Q: What is the target, and where does the binder sit?

A: It is an HNH endonuclease from Clostridium. The binder, a nanobody, is modelled against a largely helical surface bordered by loops, including the aromatic-rich C-terminal tail. All structures and binding outcomes here are predicted, not measured.

Q: These are the sequences, each numbered sequentially rather than by an antibody scheme.

Target: MLKCQICGKPADKHHIVYRSQGGVDFPLNFKYLCSEHHRGKSGPHKNRKLDLLYKVEMQQKLEKLLYKEFYTLDELVNLLQINKGMLKKLLKEYKLYKEGYRSFDVIYRLMGKKKYTEYMLQEYYDFIGNF

Starting nanobody: EVQLVESGGGVVQPGGSLRLSCAASGFTIGVYLMSWVRQAPGKGPEWVSSITVDGSFALYADSVKGRFTISRDNSKNTLYLQMNSLRPEDTALYYCAKEYPNLFGFEYSSQGTLVTVSS

Computed backbone of the complex, before any changes:
């Protein structure tokens, strides 16, 4: 039984990068969240800041995991826990170098063909109202 | 009734450390993005740091990055700020706050805890 990472109640799987956004099934794209923390007021579907924070977190985890400039397909299978056939399909449009795939391209694709940075959240925090 | 009570402030020399605590009552922090905000004498409020609901990820203002660490313990309904390598410009009244969903802005107590960094 899956348990919510926040409260321990029964959970389902949340894709940090949604399938409709090009998200892929692999462990770093998952959070396990109960109904409230997934789809409720306190969850990413109803809190845009939280949604972006989780995506920035995922981006940074991928950058730390894939710290080298190049990775072979076999290395990526092992590190990402994505099967080889799926990775080949996902990376079909990206160049395969002698050293392997460029980590930037892999991360970009796994993030749904977008790069999530802390700058995307800056406007929420540069203005402080209600003081 | 909703309350946020900050503590742990004080007077320290430059280079010193402090750990701020924020105890919440009347609501559970476990459903909110939580933040630290500070206000230096004669200045407007400045956002310091925010942390995700599950505590897995945090953002920091450039002025404190690498020196401050935000954390939360949802089981104790408490937010923390570990402040290291303190500088005179960190002198401020520090507030913990819950963030509004999908909106700019914060909800915070009027009290805060004072941090003074001076030689």
């Amino acid at each position: 039984m899956l348990k919510c990472q926040i409260c321990g109640k029964p959970a389902d799987k949340h894709h940090i990068v949604y399938r409709s956004q090009g998200g892929v099934d692999f462990p770093l794209n998952f959070k396990y969240l109960c109904s409230e923390h997934h789809r409720g007021k306190s969850g990413p579907h109803k809190n845009r800041k939280l949604d972006l924070l989780y995506k920035v977190e995922m981006q940074q985890k991928l950058e730390k995991l894939l710290y080298k400039e190049f990775y072979t397909l076999d290395e990526l299978v092992n590190l990402l826990q994505i099967n080889k056939g799926m990775l080949k399909k996902l990376l079909k449009e990206y160049k395969l170098y002698k050293e392997g795939y460029r980590s930037f391209d892999v991360i970009y694709r796994l993030m749904g063909k977008k790069k999530y940075t802390e700058y995307m959240l800056q406007e929420y925090y540069d203005f402080i109202g209600n003081f | 009734e909703v309350q946020l009570v900050e503590s742990g402030g004080g007077v320290v020399q430059p280079g010193g450390s402090l750990r701020l605590s924020c105890a919440a009552s009347g609501f559970t922090i476990g459903v909110y993005l939580m933040s630290w905000v500070r206000q230096a004498p004669g200045k407007g409020p400045e956002w310091v740091s925010s942390i995700t609901v599950d505590g897995s990820f945090a953002l920091y203002a450039d002025s404190v990055k690498g020196r401050f660490t935000i954390s939360r313990d949802n089981s104790k309904n408490t937010l923390y700020l570990q402040m290291n390598s303190l500088r005179p410009e960190d002198t401020a009244l520090y507030y913990c706050a819950k963030e509004y969903p999908n909106l700019f802005g914060f909800e915070y107590s009027s009290q805060g805890t004072l941090v003074t960094v001076s030689s």

With this nanobody as the template, the best design so far, what does S50G/L103G do?

A: It is predicted to weaken binding greatly, so the template stays. Binder S50, at the edge of CDR2, rests against target Y125, and the backbone of L103 in CDR3 hydrogen-bonds to target K49. The variant cannot be placed reliably. Two glycines may loosen the loops, though neither can be blamed alone.

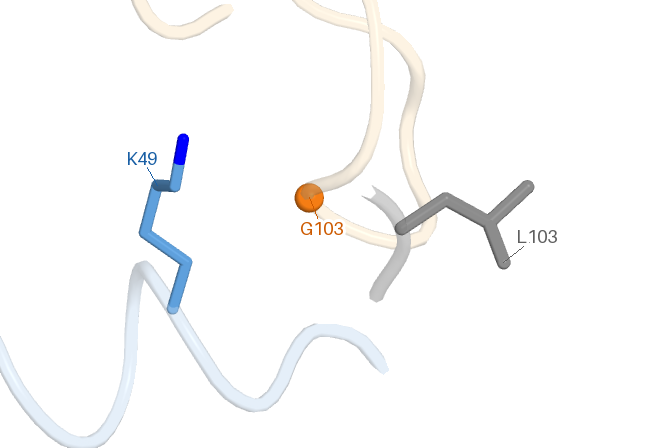
L103G beside target K49, with the old side chain gray, the new one orange and target residues blue. Throughout, dashed lines are the polar contacts of just the one model drawn; the text follows the consensus of the predictions, so the two can differ.

Q: What about F104P in CDR3?

A: Predicted affinity increases sharply, and this becomes the template. Phenylalanine lies against target E123, Y124 and F127; proline keeps Y124 and meets N130. Binder P101 also gains a backbone-to-backbone hydrogen bond with target K49, suggesting that proline's rigid ring sets the loop in a more suitable shape.

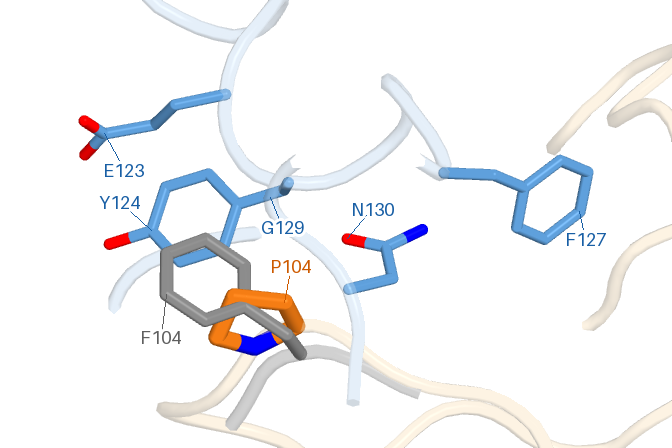
F104P with target E123, Y124, F127 and N130.

Q: And D54W/Y108F?

A: That step is computed to be highly unfavorable and is dropped. Binder D54 in CDR2 touches target I6 and Y54 and forms a salt bridge with K31, while Y108, ending CDR3, has no stable partner. No dependable pose emerges. Replacing a small acid with bulky tryptophan is a plausible cause, but the swaps are not separated.

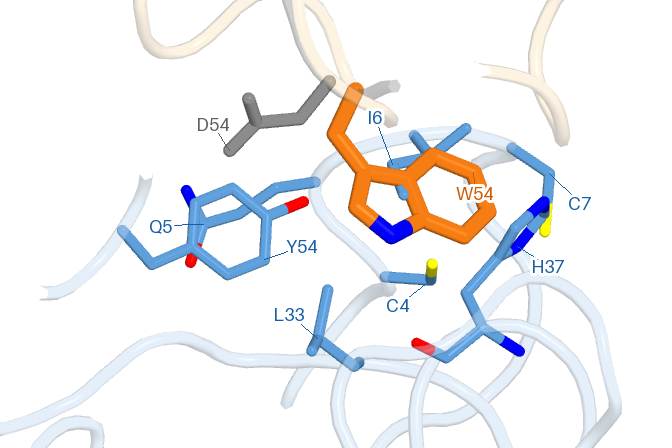
D54W overlaid on the earlier pose, near target I6, C7, H37 and Y54.

Q: How does V31D/L103K fare?

A: It is predicted to boost binding greatly, and both swaps enter the template. In CDR1, valine only leans on target S42. Aspartate keeps that contact, hydrogen-bonds to target H37 and adds a backbone hydrogen bond to S42, so a polar residue seems to suit this patch. Binder K103 retains leucine's backbone bond to target K49, and framework Y95 reaches target F131. The credit belongs to the pair.

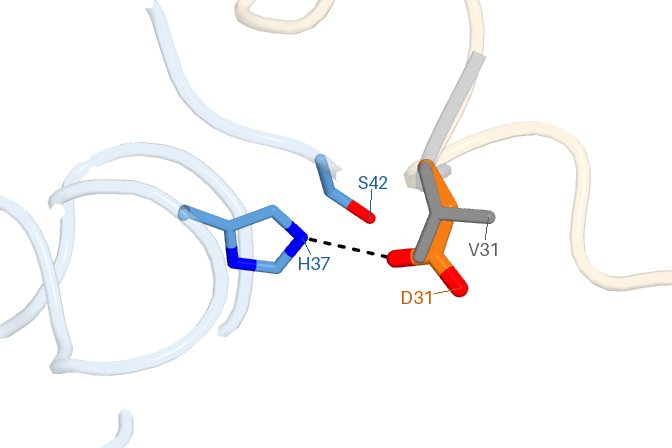
V31D with target H37 and S42.

Q: What happens with D31N?

A: It is predicted to be tolerated, with little change, and the template keeps D31. Asparagine makes the same contacts with target H37 and S42, which suggests that hydrogen bonding matters more here than negative charge.

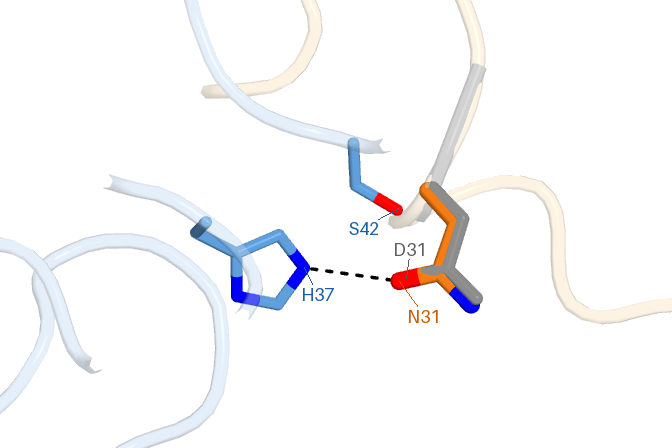
D31N with target H37 and S42.

Q: What about G30L/V53L/P101L, one swap in each CDR?

A: This is predicted to strengthen binding and becomes the template. Binder G30 offers a backbone hydrogen bond to target H37, whereas L30 nestles against I6, C7 and H37. Binder L53 keeps valine's partners, target I6 and L50. Position 101 trades target N47 and the K49 backbone bond for K41.

Elsewhere, binder F106 gains target Y125, binder D31 and T52 lose some packing, and the D54 salt bridge goes. Added hydrophobic contact may outweigh those losses, though no single leucine is isolated.

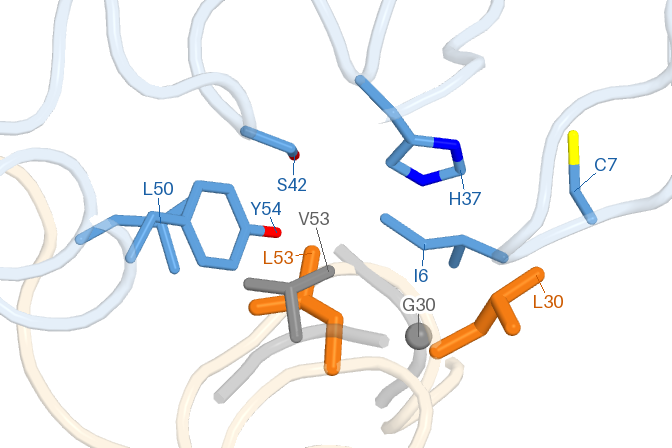
V53L and G30L with target I6, C7, H37 and L50.

Q: And L53G/Y108L on the nanobody?

A: Predicted affinity decreases, so neither swap is kept. Glycine gives up target L50 and only grazes I6, while L108 lacks the contact Y108 now makes with target F131. Binder L30, D31 and L33 lose contacts too. The D54 salt bridge returns, apparently without making up for the thinner packing.

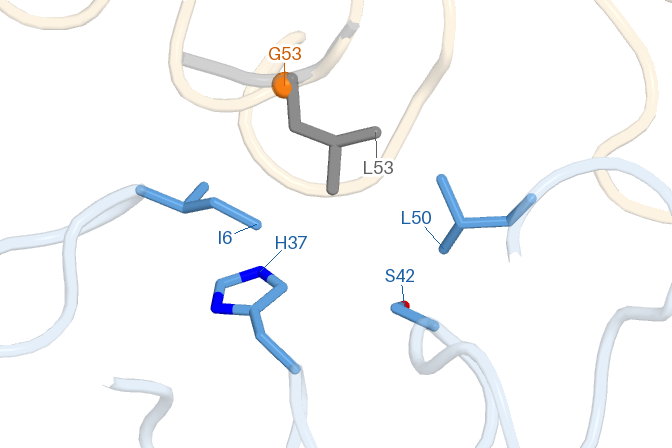
Binder L53G with target I6, H37, S42 and L50.

Q: What does Y108S do alone?

A: It is computed to be about neutral, and the template stands. Serine lets go of target F131 and binder F106 leaves target Y125, while binder K103 regains its backbone bond to target K49. The tyrosine looks dispensable, which points tentatively to L53G in the previous step.

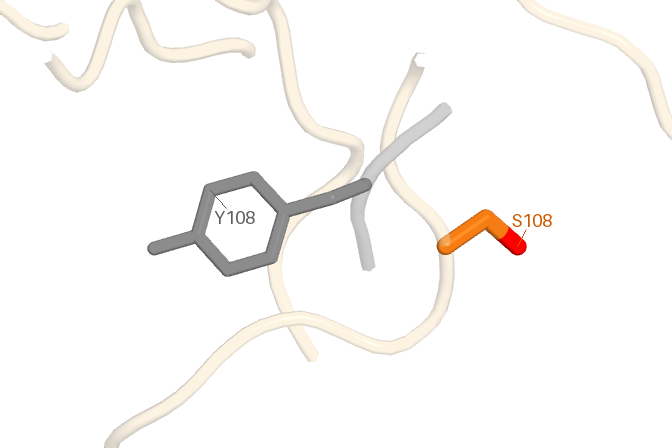
Y108S, with the old binder overlaid on the new pose and no target residue close enough to draw.

Q: How about L33G/S56R?

A: The pair is predicted to be severely damaging and is set aside. Binder L33 in CDR1 sits against K49, L50 and L53 of a target helix, and S56 in CDR2 hydrogen-bonds to target E57. The variant has no trustworthy pose. Glycine may leave a hollow, and arginine may be too long for serine's place.

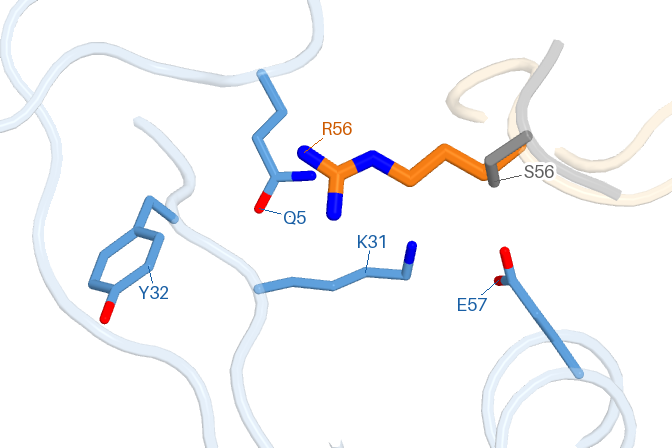
S56R overlaid on the earlier pose, near target Q5, K31, Y32 and E57.

Q: And D31Y/L33F/E99K?

A: It is predicted to diminish binding drastically, leaving the template unchanged. Binder D31 bonds to target H37 and S42, L33 fits against the helix, and E99 in CDR3 pairs with target K49 while hydrogen-bonding to Y125. With no reliable placement for the variant, the reasons are inferred: lysine would face a like charge, and the two rings could crowd the interface.

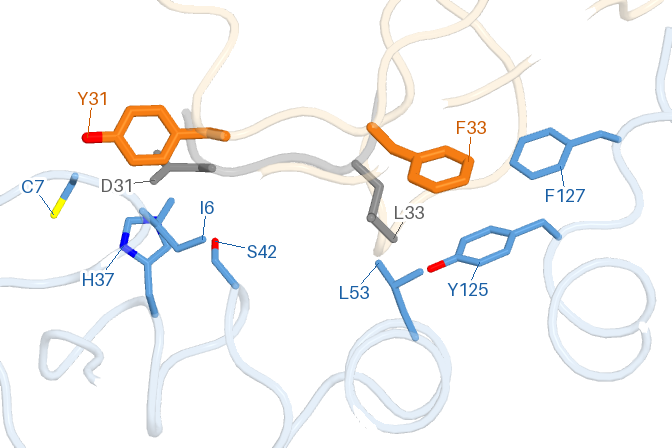
L33F and D31Y with target H37, S42, L53 and Y125.

Q: What comes of L101D/F106L?

A: This step is computed to be unfavorable and is not carried forward. Binder L101 rests on target K41, whereas aspartate merely brushes K46 through K49. Binder F106 spans target Y125 and F127, but leucine reaches only Y125. Reduced packing may be the cost, despite new contacts between framework D62 and target Y119.

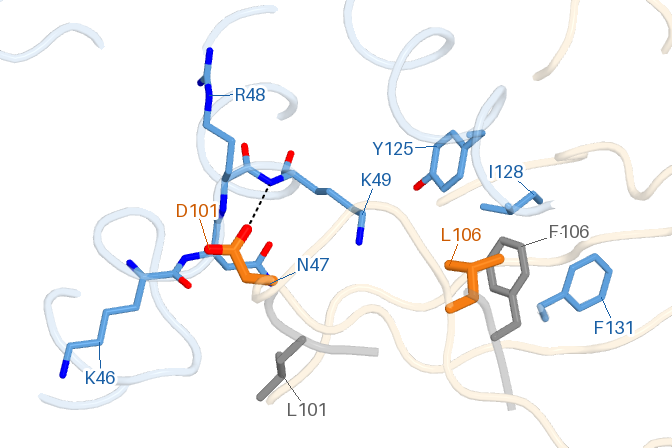
F106L and L101D with target K46, N47, R48, K49 and Y125.

Q: What about L30S/L53P/Y100D?

A: Predicted affinity decreases steeply, and the template holds. Serine loses target C7 and scarcely reaches I6 and H37. D100 lacks the backbone bond that binder Y100 makes to target K49. Proline still touches target I6 and L50, so the visible losses lie mainly at the other positions, although it could also strain CDR2.

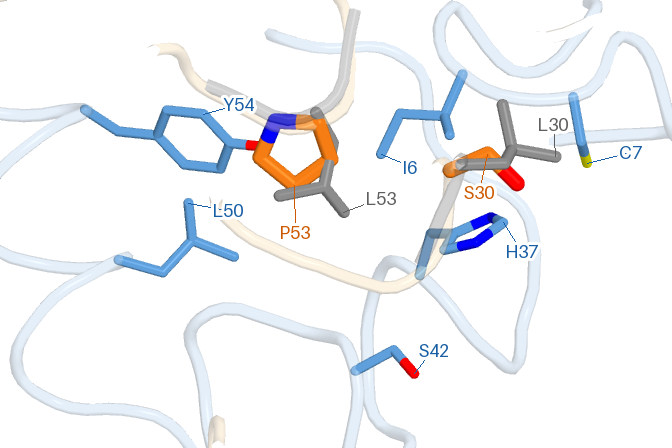
Binder L53P and L30S with target I6, C7, H37 and L50.

Q: And L33W/T52Q?

A: It is predicted to weaken binding markedly and is dropped. Tryptophan keeps target L53 but loses K49 and L50. Glutamine keeps target Y54, gives up threonine's contact with target L53 and hydrogen-bonds to E57, while binder S56 loses its own bond there. The larger side chains seem to fit this helix poorly.

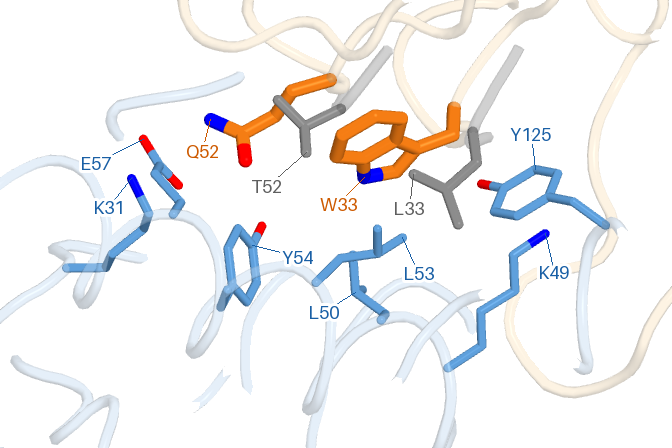
L33W and T52Q with target K49, L50, L53, Y54 and E57.

Q: How does E99T/Y108T do?

A: It is computed to be strongly unfavorable, so the template stays. Binder T99 still touches target K49 and Y125, but without glutamate's salt bridge or hydrogen bond. T108 only skims target F131, and binder L30 loses target C7 and H37. Since position 108 accepts serine, losing the long acidic side chain is the likelier cause.

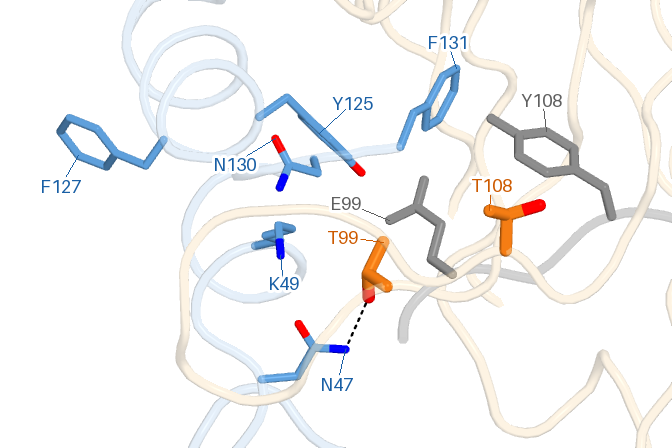
E99T and Y108T with target K49, Y125 and F131.

Q: What about L33I/Y108A?

A: Predicted affinity is essentially unchanged, and the template is retained. Isoleucine preserves leucine's contacts with target K49, L50 and L53, consistent with their similar size and chemistry. Alanine releases target F131 and binder F106 slips off target Y125, as with Y108S.

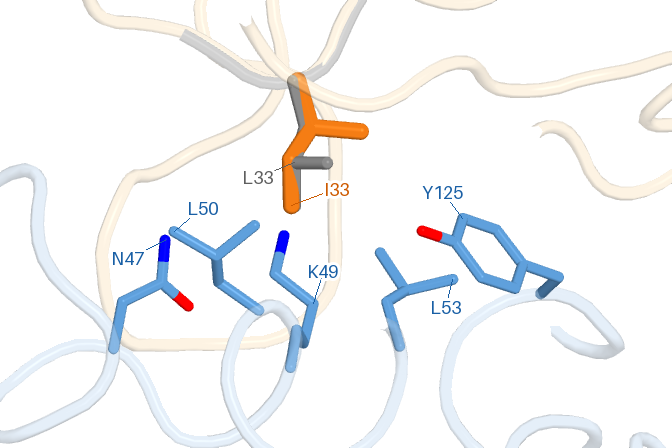
L33I with target K49, L50 and L53.

Q: Which design comes out best overall?

A: The one carrying G30L/V31D/V53L/P101L/L103K/F104P. It is predicted to bind far better than the start, and its interface is modelled with confidence.

Its sequence: EVQLVESGGGVVQPGGSLRLSCAASGFTILDYLMSWVRQAPGKGPEWVSSITLDGSFALYADSVKGRFTISRDNSKNTLYLQMNSLRPEDTALYYCAKEYLNKPGFEYSSQGTLVTVSS

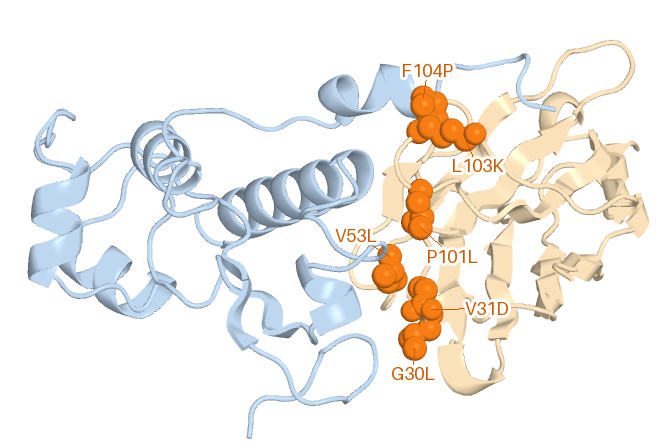
The whole final complex, with the target pale blue, the binder pale orange and side chains that differ from the start as orange spheres.

Q: So what does this target want from a binder?

A: The predictions favor leucines at binder positions 30 and 53 around target I6, a small hydrogen-bonding residue at 31 facing target H37, and leucine or isoleucine at 33 against the helix. In CDR3 they favor glutamate at 99 for target K49 and Y125, leucine at 101, proline at 104 and phenylalanine at 106. Only the proline's gain is isolated; most other preferences rest on combined swaps. Binder position 108 accepts small side chains.

They disfavor variants that put glycine at contact positions, add bulk at binder 31, 33, 52, 54 or 56, place aspartate at 100 or 101, or remove the acid at 99.